Researcher: A tryptophan on a helix stands out in this otherwise mostly polar site. The target is the inhibitor I9 domain of subtilisin-like protease 7 from Trichophyton violaceum, and the binder is an antibody Fv.

Target sequence: KYIVVMNDGISDKDFDSHRSWVNRNHRRRLIRRGAKAMGGMKHTYNFPTGLKGYSGHFDEQMINEISKRADVKYIERDARVQI

Starting Fv: VH: QVQLQESGPGLVKPSETLSLTCSVSGASISSGQWIWIRQPAGKGLEWIGRFYVNGYIYYNPSLRSRVTMSVDTSKNQFSLKLTSVTAADTAVYYCARDRPGSSNGNGIDYWGQGTLVTVSS VL: DIQMTQSPATLSASVGDRVSITCRASQSVYEGLAWYQQKPGKAPKLLIYKASNLQSGVPSRFSGSGSGSEFTLTISSLQPDDFAIYYCQQSFFKPLTFGQGTKVEIK

Backbone model:
Amino acid sequence: KYIVVMNDGISDKDFDSHRSWVNRNHRRRLIRRGAKAMGGMKHTYNFPTGLKGYSGHFDEQMINEISKRADVKYIERDARVQI
Amino acid sequence: QVQLQESGPGLVKPSETLSLTCSVSGASISSGQWIWIRQPAGKGLEWIGRFYVNGYIYYNPSLRSRVTMSVDTSKNQFSLKLTSVTAADTAVYYCARDRPGSSNGNGIDYWGQGTLVTVSS
Amino acid sequence: DIQMTQSPATLSASVGDRVSITCRASQSVYEGLAWYQQKPGKAPKLLIYKASNLQSGVPSRFSGSGSGSEFTLTISSLQPDDFAIYYCQQSFFKPLTFGQGTKVEIK
């Protein structure tokens, strides 16, 4: 549902740390809501230019927290047409 | 060695626009993340905004309505405009570069010398 | 915004003393914390990044510790060159925010 784009030049170590933070916080939100473990991070991107990012299904509160991270450049809502 | 230098008028009248330019040498502006920071007299430092390689800019929400940052890649320069200034905007203004790699506590490793901008009323 | 609070505001010590400056964040910033030294009329100079990593060219008497919401800068043996104002800065969340500064005075 969302695509998260990281800051230019983020190292593999820092990107892994960010993704771990996202997964941990997403899991905690599911536990607090008593919900089935649905959604979360889906695909990880490592573009040839060195740009890194990921896609996933997150609620609006989680995506707002992700957007506040200093290592996030921007977030886009995935509006692609299914084929 | 990466070097940054601020330039612009040191005195600005209230309600007018503050304009500053940062000239970068020793690195291409297209290869980094560039920031403006200010320091009012006798006070701490305030982060204004960050320019990213692809033209995306993040502005501090406290200043977003009045601030514009831009880049001129042909001159290897980036700029700051702050509109509707008051005495509260009197500060030393720094341009700077974030450490390569990320902003997860990597710190700001290159700073310009700073330029004092006084808003007189 | 994450508020960063430093203590003490002013610290007086003798050459050779061990001194510590504390920085507290209003919420966890994990290890996203940097320390800067600023001398009069000069731009800040990066000392410590990611809470505990010493920046290249910075003397080893400087060290950083802590994580989460409380951090400490320590100078193990204060030198005359260490007279300055020290700032902490969190860089885990946007906007990046700084502490109000700690002035270190050498007797």

Modeller: That tryptophan is W21. Every structure and outcome here is computed, so even a plausible effect on binding remains unmeasured. Numbering runs sequentially along each chain. Binder residues carry VH or VL, and unprefixed residues are the target's.

Researcher: The first round combines VH V53M, VH N106R and VL K94Y. What happens?

Modeller: VH V53 lies against D8, hydrogen-bonding through its backbone, and VH N106 has no stable partner. VL K94, in CDR-L3, touches R69 and A70 and bonds to the backbones of K68 and V72. Predicted binding is unchanged, so the starting design stays. The tyrosine keeps K68 and A70, the methionine only grazes K73, and the arginine finds nothing. New bonds from VH Y52 to D8 and VH Y56 to K73 may offset the losses.

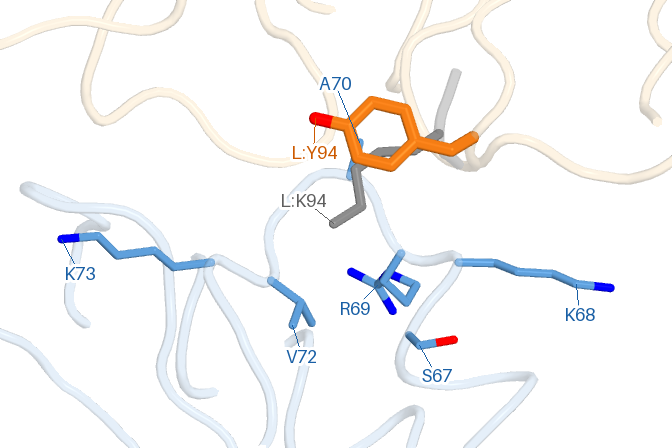
VL K94Y beside target K68, R69, A70 and V72, with the old side chain gray, the new one orange and target residues blue. Dashes in these pictures mark polar contacts in a single prediction; the text counts only contacts that most of the models share.

Researcher: What about VH N54D, VH Y56R and VH N104Y?

Modeller: In CDR-H2, VH N54 hydrogen-bonds to K73, while VH Y56 rests against K73 and Y74. In CDR-H3, VH N104 bonds to R69 and D71. This design ranks higher and becomes the current lead. The aspartate forms a salt bridge with K73, the arginine retains Y74, and the tyrosine just brushes S17 and D71. Pairing opposite charges plausibly helps, though no change is isolated.

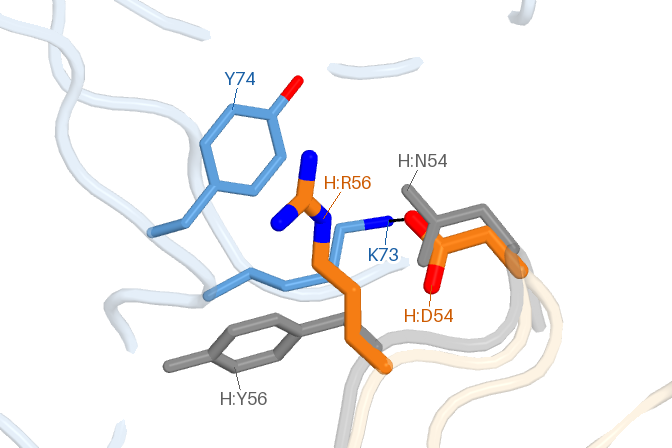
VH Y56R and VH N54D with target K73 and Y74.

Researcher: And VH D54E, VH S103T and VL Y30R?

Modeller: VH D54 holds that salt bridge, VH S103 touches D71, and VL Y30, in CDR-L1, lies against W21 and hydrogen-bonds to it. Predicted binding is reduced. The glutamate keeps the bridge but approaches negatively charged D8, and the threonine contacts I10 and D14. The arginine trades W21 for a bond to S17, near positively charged R24. Lost aromatic contact and charge repulsion may both contribute.

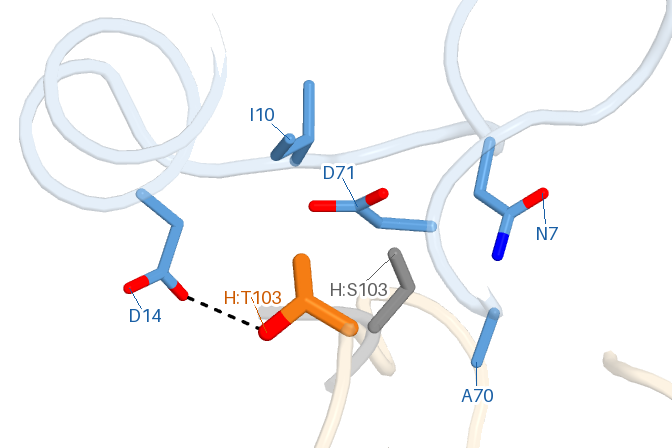
VH S103T with target N7, I10, D14, A70 and D71.

Researcher: How do VH Y52I, VH R56K and VL F93P fare?

Modeller: VH Y52 sits against K73, VH R56 against Y74, and VL F93 against W21, K68 and R69. The variant is far inferior by the score. Its placement is too uncertain to read contacts from, but losing two rings and constraining CDR-L3 with proline could be responsible.

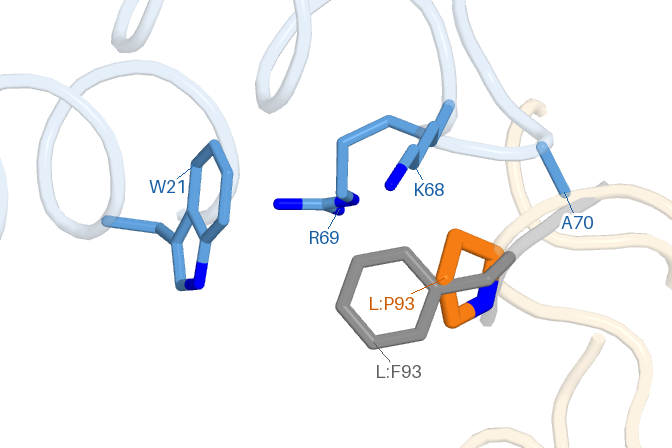
VL F93P, laid onto the earlier design's pose, with target W21, K68, R69 and A70.

Researcher: Take VH Y104K with VL S91Y.

Modeller: VH Y104 skims S17 and D71, and VL S91 skims A70. The pair ranks lower. The lysine finds no lasting partner, and the new tyrosine still only skims A70. Such faint contacts leave the drop unexplained.

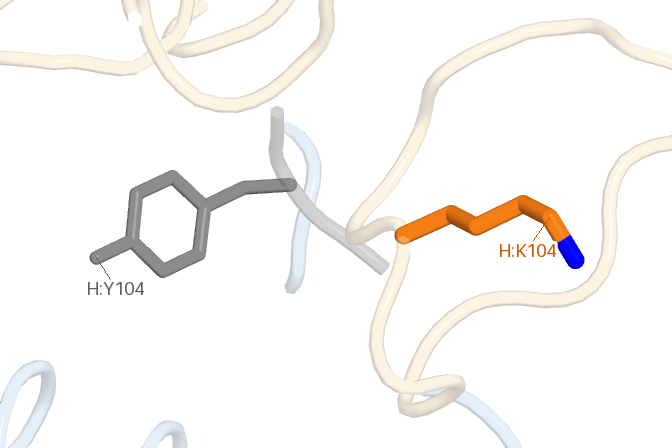
VH Y104K, with the old binder laid onto the new pose and no target residue near enough to draw.

Researcher: What follows from VH Y52K, VL Y30V and VL F92H?

Modeller: VH Y52 contacts K73, and VL Y30 contacts W21. VL F92 lies against W21 and R69, with a backbone-to-backbone bond to A70. Predicted binding is sharply reduced. The lysine has no steady contact, the valine only grazes S17, and the histidine keeps A70 and bonds to R69. Two rings have left W21 and another has left K73, which probably costs much of the close fit.

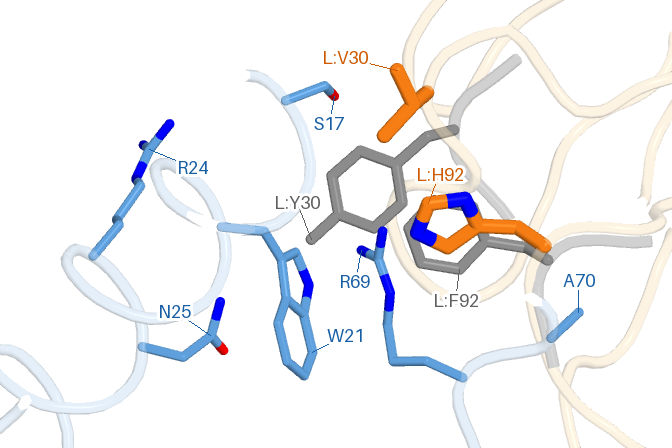
VL F92H and VL Y30V with target S17, W21, R69 and A70.

Researcher: Consider VH D54E with VL F93W.

Modeller: VH D54 pairs with K73, and VL F93 meets W21, K68 and R69. They rank level with the current lead, which stays. The glutamate preserves the bridge, again near D8, and the tryptophan keeps the old contacts while adding E65. Both retain the original chemistry, which may be why they are tolerated together.

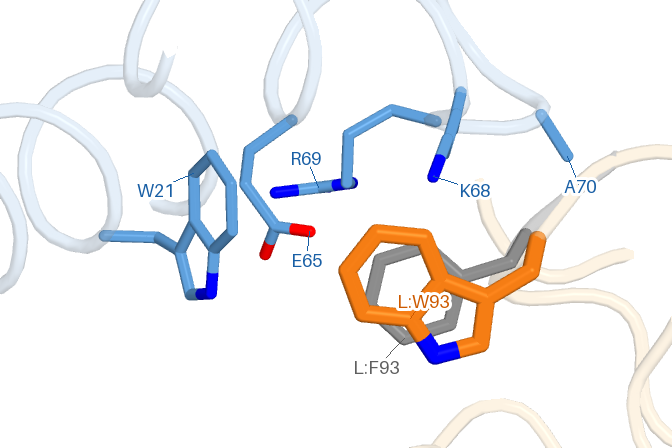
VL F93W with target W21, E65, K68 and R69.

Researcher: What of VH V53N, VH R56V and VL K50H?

Modeller: VH V53 now only brushes D8, VH R56 touches Y74, and VL K50, in CDR-L2, forms a salt bridge with D14. The set is computed to be unfavorable. The asparagine grazes D8 and K73, the valine contacts K73 instead of Y74, and the histidine loses D14. Histidine is mostly uncharged at neutral pH, so the missing bridge is a reasonable suspect.

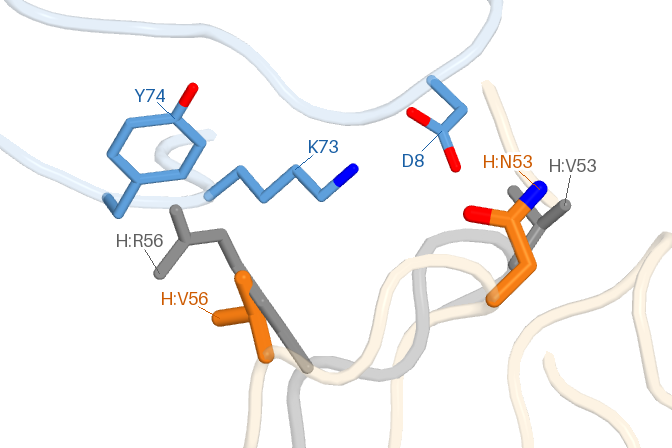
VH R56V and VH V53N with target D8, K73 and Y74.

Researcher: And VH P100D with VL K94L?

Modeller: VH P100 has no regular partner, while VL K94 runs along K68, R69 and A70 and bonds to the V72 backbone. Predicted binding is essentially unchanged, and neither is kept. The aspartate scarcely reaches D8. Like the earlier tyrosine, the leucine keeps A70 and the backbone bond to K68. VH R50 picks up V72, perhaps compensating for the missing lysine.

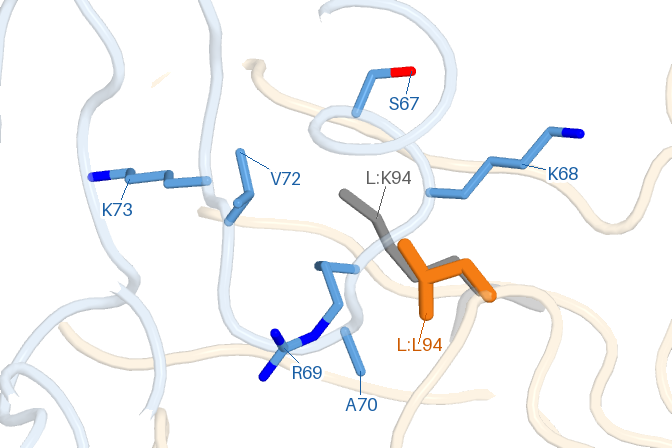
VL K94L with target K68, R69, A70 and V72.

Researcher: How about VH I57P and VH S102G?

Modeller: VH I57 makes no steady target contact, and VH S102 rests against D14. This pair is superior by the score and becomes the current lead. The proline also stays clear of the target, while the glycine's backbone bonds to N7, though VL Y30 loses its bond to W21. Glycine may let CDR-H3 settle differently, and proline may stiffen CDR-H2, but their effects cannot be separated.

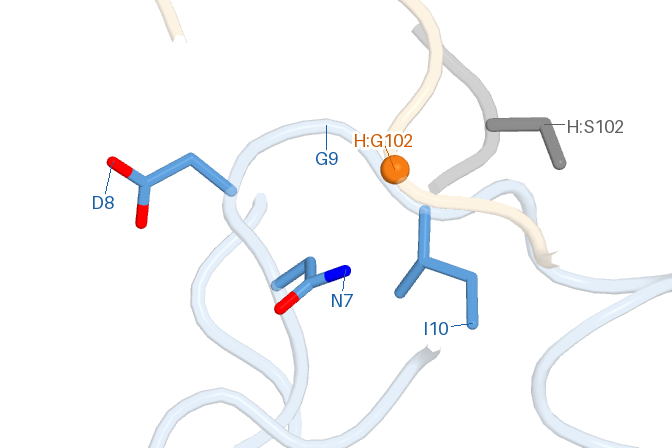
VH S102G, with the old binder laid onto the new pose, beside target N7, D8, G9 and I10.

Researcher: What comes of VH R50G, VH G101M and VL Y30W?

Modeller: VH R50 hydrogen-bonds to N7, VH G101 skirts the loop from D8 to S11, and VL Y30 lies against W21. The result ranks lower. The tryptophan maintains W21 contact, but the methionine only grazes D8 and the new glycine touches nothing consistently. VH Y52 also loses its bond to N7, so weaker engagement of that asparagine may explain the decline.

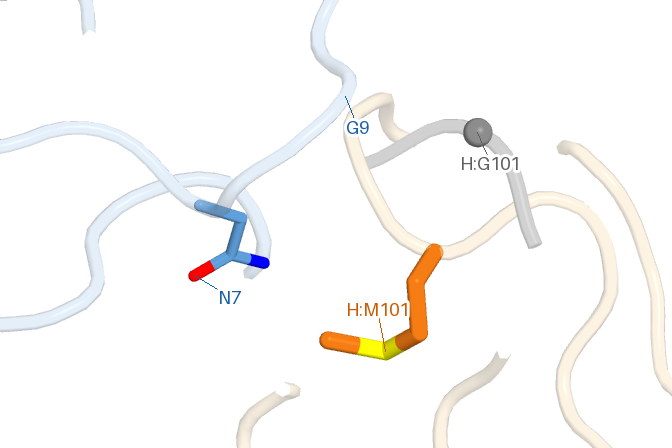
VH G101M with target N7 and G9.

Researcher: Take VH G101I with VL F92D.

Modeller: VH G101 skirts that same loop, and VL F92 contacts W21, R69 and A70. Together they are computed to be strongly unfavorable. The isoleucine presses against D8, and the aspartate retains only the backbone bond to A70. The bonds from VH D54 to K73 and VH G102 to N7 also disappear. Ring loss and added bulk in CDR-H3 could each disturb the fit.

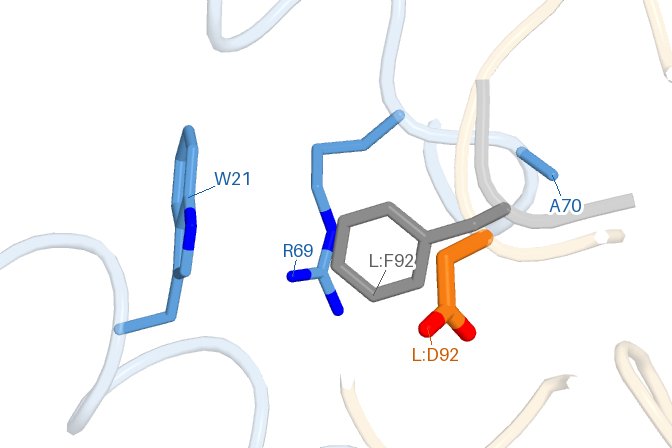
VL F92D with target W21, R69 and A70.

Researcher: What about VH R56Y, VL E31D and VL S91A?

Modeller: VH R56 touches Y74, VL E31 has no stable partner, and VL S91 brushes A70. Predicted binding is improved, making this the current lead. The restored tyrosine covers both K73 and Y74, while the VL changes add no contacts of their own. VH R50 gains a bond to the K73 backbone, and VL Y30 bonds to W21 again. A ring plausibly suits the lysine's hydrocarbon stem and the neighboring tyrosine, though the credit is shared.

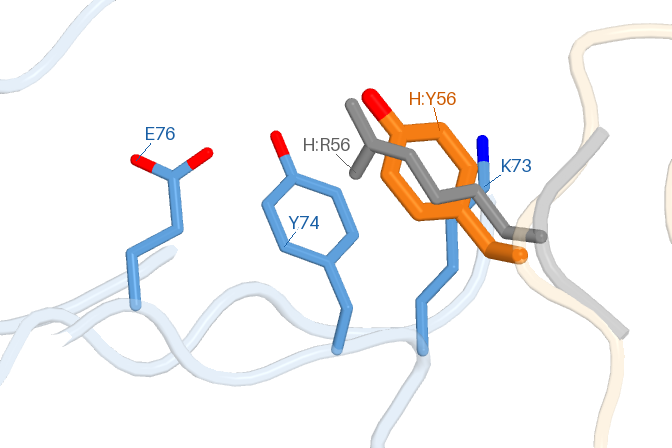
VH R56Y with target K73, Y74 and E76.

Researcher: How do VH Y52N, VH Y58T and VL K94D compare?

Modeller: VH Y52 now bonds to N7 and lies against N7, D8 and K73, while VH Y58 has no steady contact. VL K94 bonds to the backbones of S67, K68, R69 and V72. The variant ranks far lower, with no reliable placement. Aspartate cannot donate lysine's side-chain bonds to backbone oxygens, and asparagine lacks tyrosine's broad face, so either could contribute.

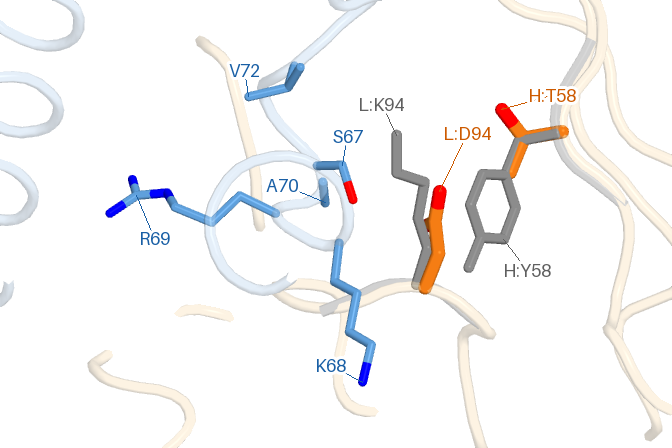
VL K94D and VH Y58T, laid onto the earlier design's pose, with target S67, K68, R69, A70 and V72.

Researcher: And VH Y104N, VL F92L and VL K94L?

Modeller: VH Y104 grazes R69, A70 and D71, VL F92 meets W21 and R69, and VL K94 has its backbone partners. Predicted binding is greatly reduced. The asparagine makes only faint contacts, VL L92 keeps R69 but loses W21, and VL L94 bonds only to K68. Since VL K94L was tolerated earlier, suspicion falls more on the lost phenylalanine, although the background differs.

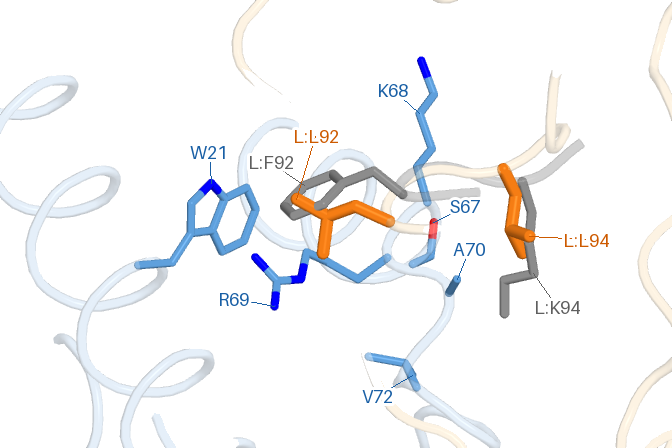
VL K94L and VL F92L with target W21, K68, R69, A70 and V72.

Researcher: Consider VH Y52D with VL K94S.

Modeller: VH Y52 spans N7, D8 and K73, and VL K94 lines the stretch from S67 to V72. By the score, this pair is markedly inferior. The aspartate touches only K73, without a salt bridge, and the serine keeps just the K68 backbone bond. Both seem too short to replace what is lost.

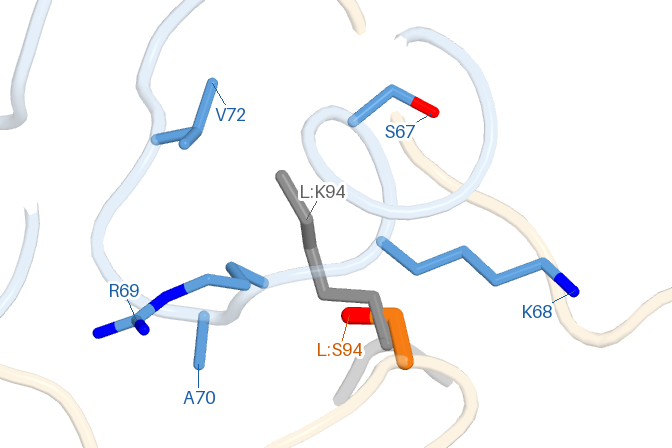
VL K94S with target S67, K68, R69, A70 and V72.

Researcher: What happens with VH D54E and VH Y104M?

Modeller: VH D54 bridges to K73 near D8, and VH Y104 lightly touches R69, A70 and D71. The combination is computed to be unfavorable. The glutamate keeps the bridge, and the methionine fits more closely against those same residues. However, VH R50 loses K73, VH Y52 loses D8, and VL Y30 loses its W21 bond, which may outweigh the local gain.

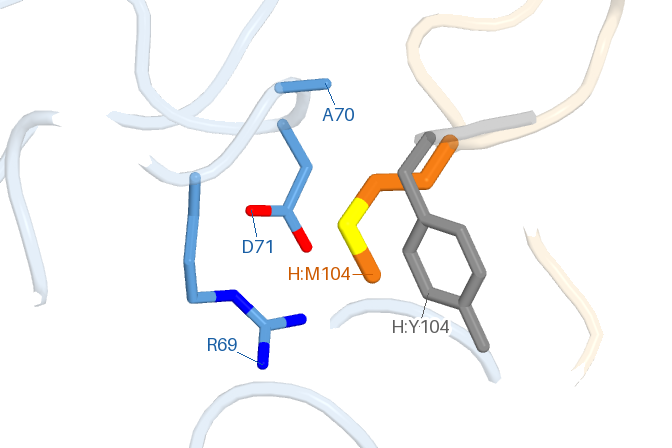
VH Y104M with target R69, A70 and D71.

Researcher: And VH Y58Q, VL A91V and VL F92I?

Modeller: VH Y58 has no regular partner, VL A91 brushes A70, and VL F92 rests against W21 and R69. This design ranks much lower. The glutamine bonds to the V72 and K73 backbones, which VH R50 gives up, and the valine still only brushes A70. The isoleucine keeps the A70 backbone bond but loses W21 and R69, again suggesting that the ring matters.

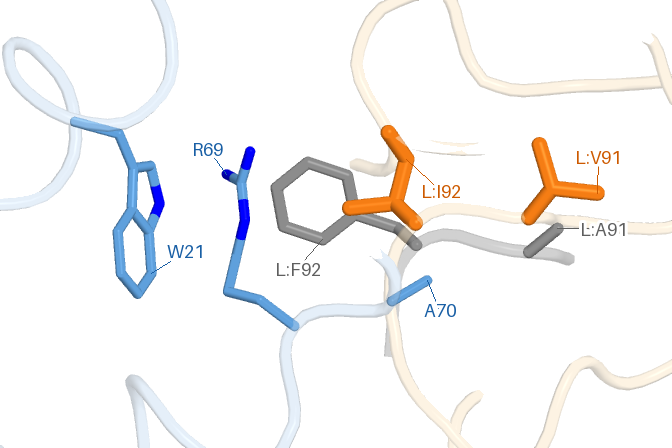
VL F92I and VL A91V with target W21, R69 and A70.

Researcher: Which design is best overall?

Modeller: The one from round thirteen, which ranks far higher than the start and has a confidently predicted interface. It carries VH N54D, VH I57P, VH S102G, VH N104Y, VL E31D and VL S91A, with VH Y56 restored.

Final Fv: VH: QVQLQESGPGLVKPSETLSLTCSVSGASISSGQWIWIRQPAGKGLEWIGRFYVDGYPYYNPSLRSRVTMSVDTSKNQFSLKLTSVTAADTAVYYCARDRPGGSYGNGIDYWGQGTLVTVSS VL: DIQMTQSPATLSASVGDRVSITCRASQSVYDGLAWYQQKPGKAPKLLIYKASNLQSGVPSRFSGSGSGSEFTLTISSLQPDDFAIYYCQQAFFKPLTFGQGTKVEIK

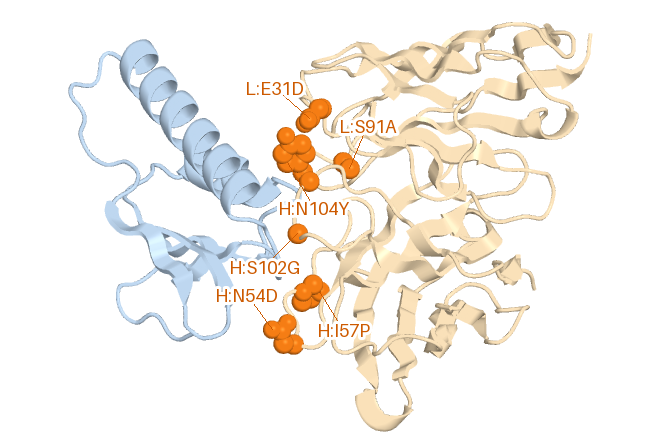
The final complex, with the target pale blue, the binder pale orange and side chains differing from the start as orange spheres.

Researcher: So what does this target want from a binder?

Modeller: The predictions favor aromatic rings around W21, supplied by VL Y30, VL F92 and VL F93. Around K73 they favor tyrosines at VH 52 and VH 56, with an acid at VH 54. Every variant replacing VH Y52 or VL F92 ranks far lower, though always alongside other changes.

They also favor VL K50 opposite D14, VH R50 reaching the V72 and K73 backbones, and glycines at VH 101 and VH 102 by the N7 loop. Lysine suits VL 94, although tyrosine and leucine are each tolerated in one combination. The predictions argue against removing those rings, breaking the salt bridges, adding bulk at VH 101, or placing short polar side chains at VL 94.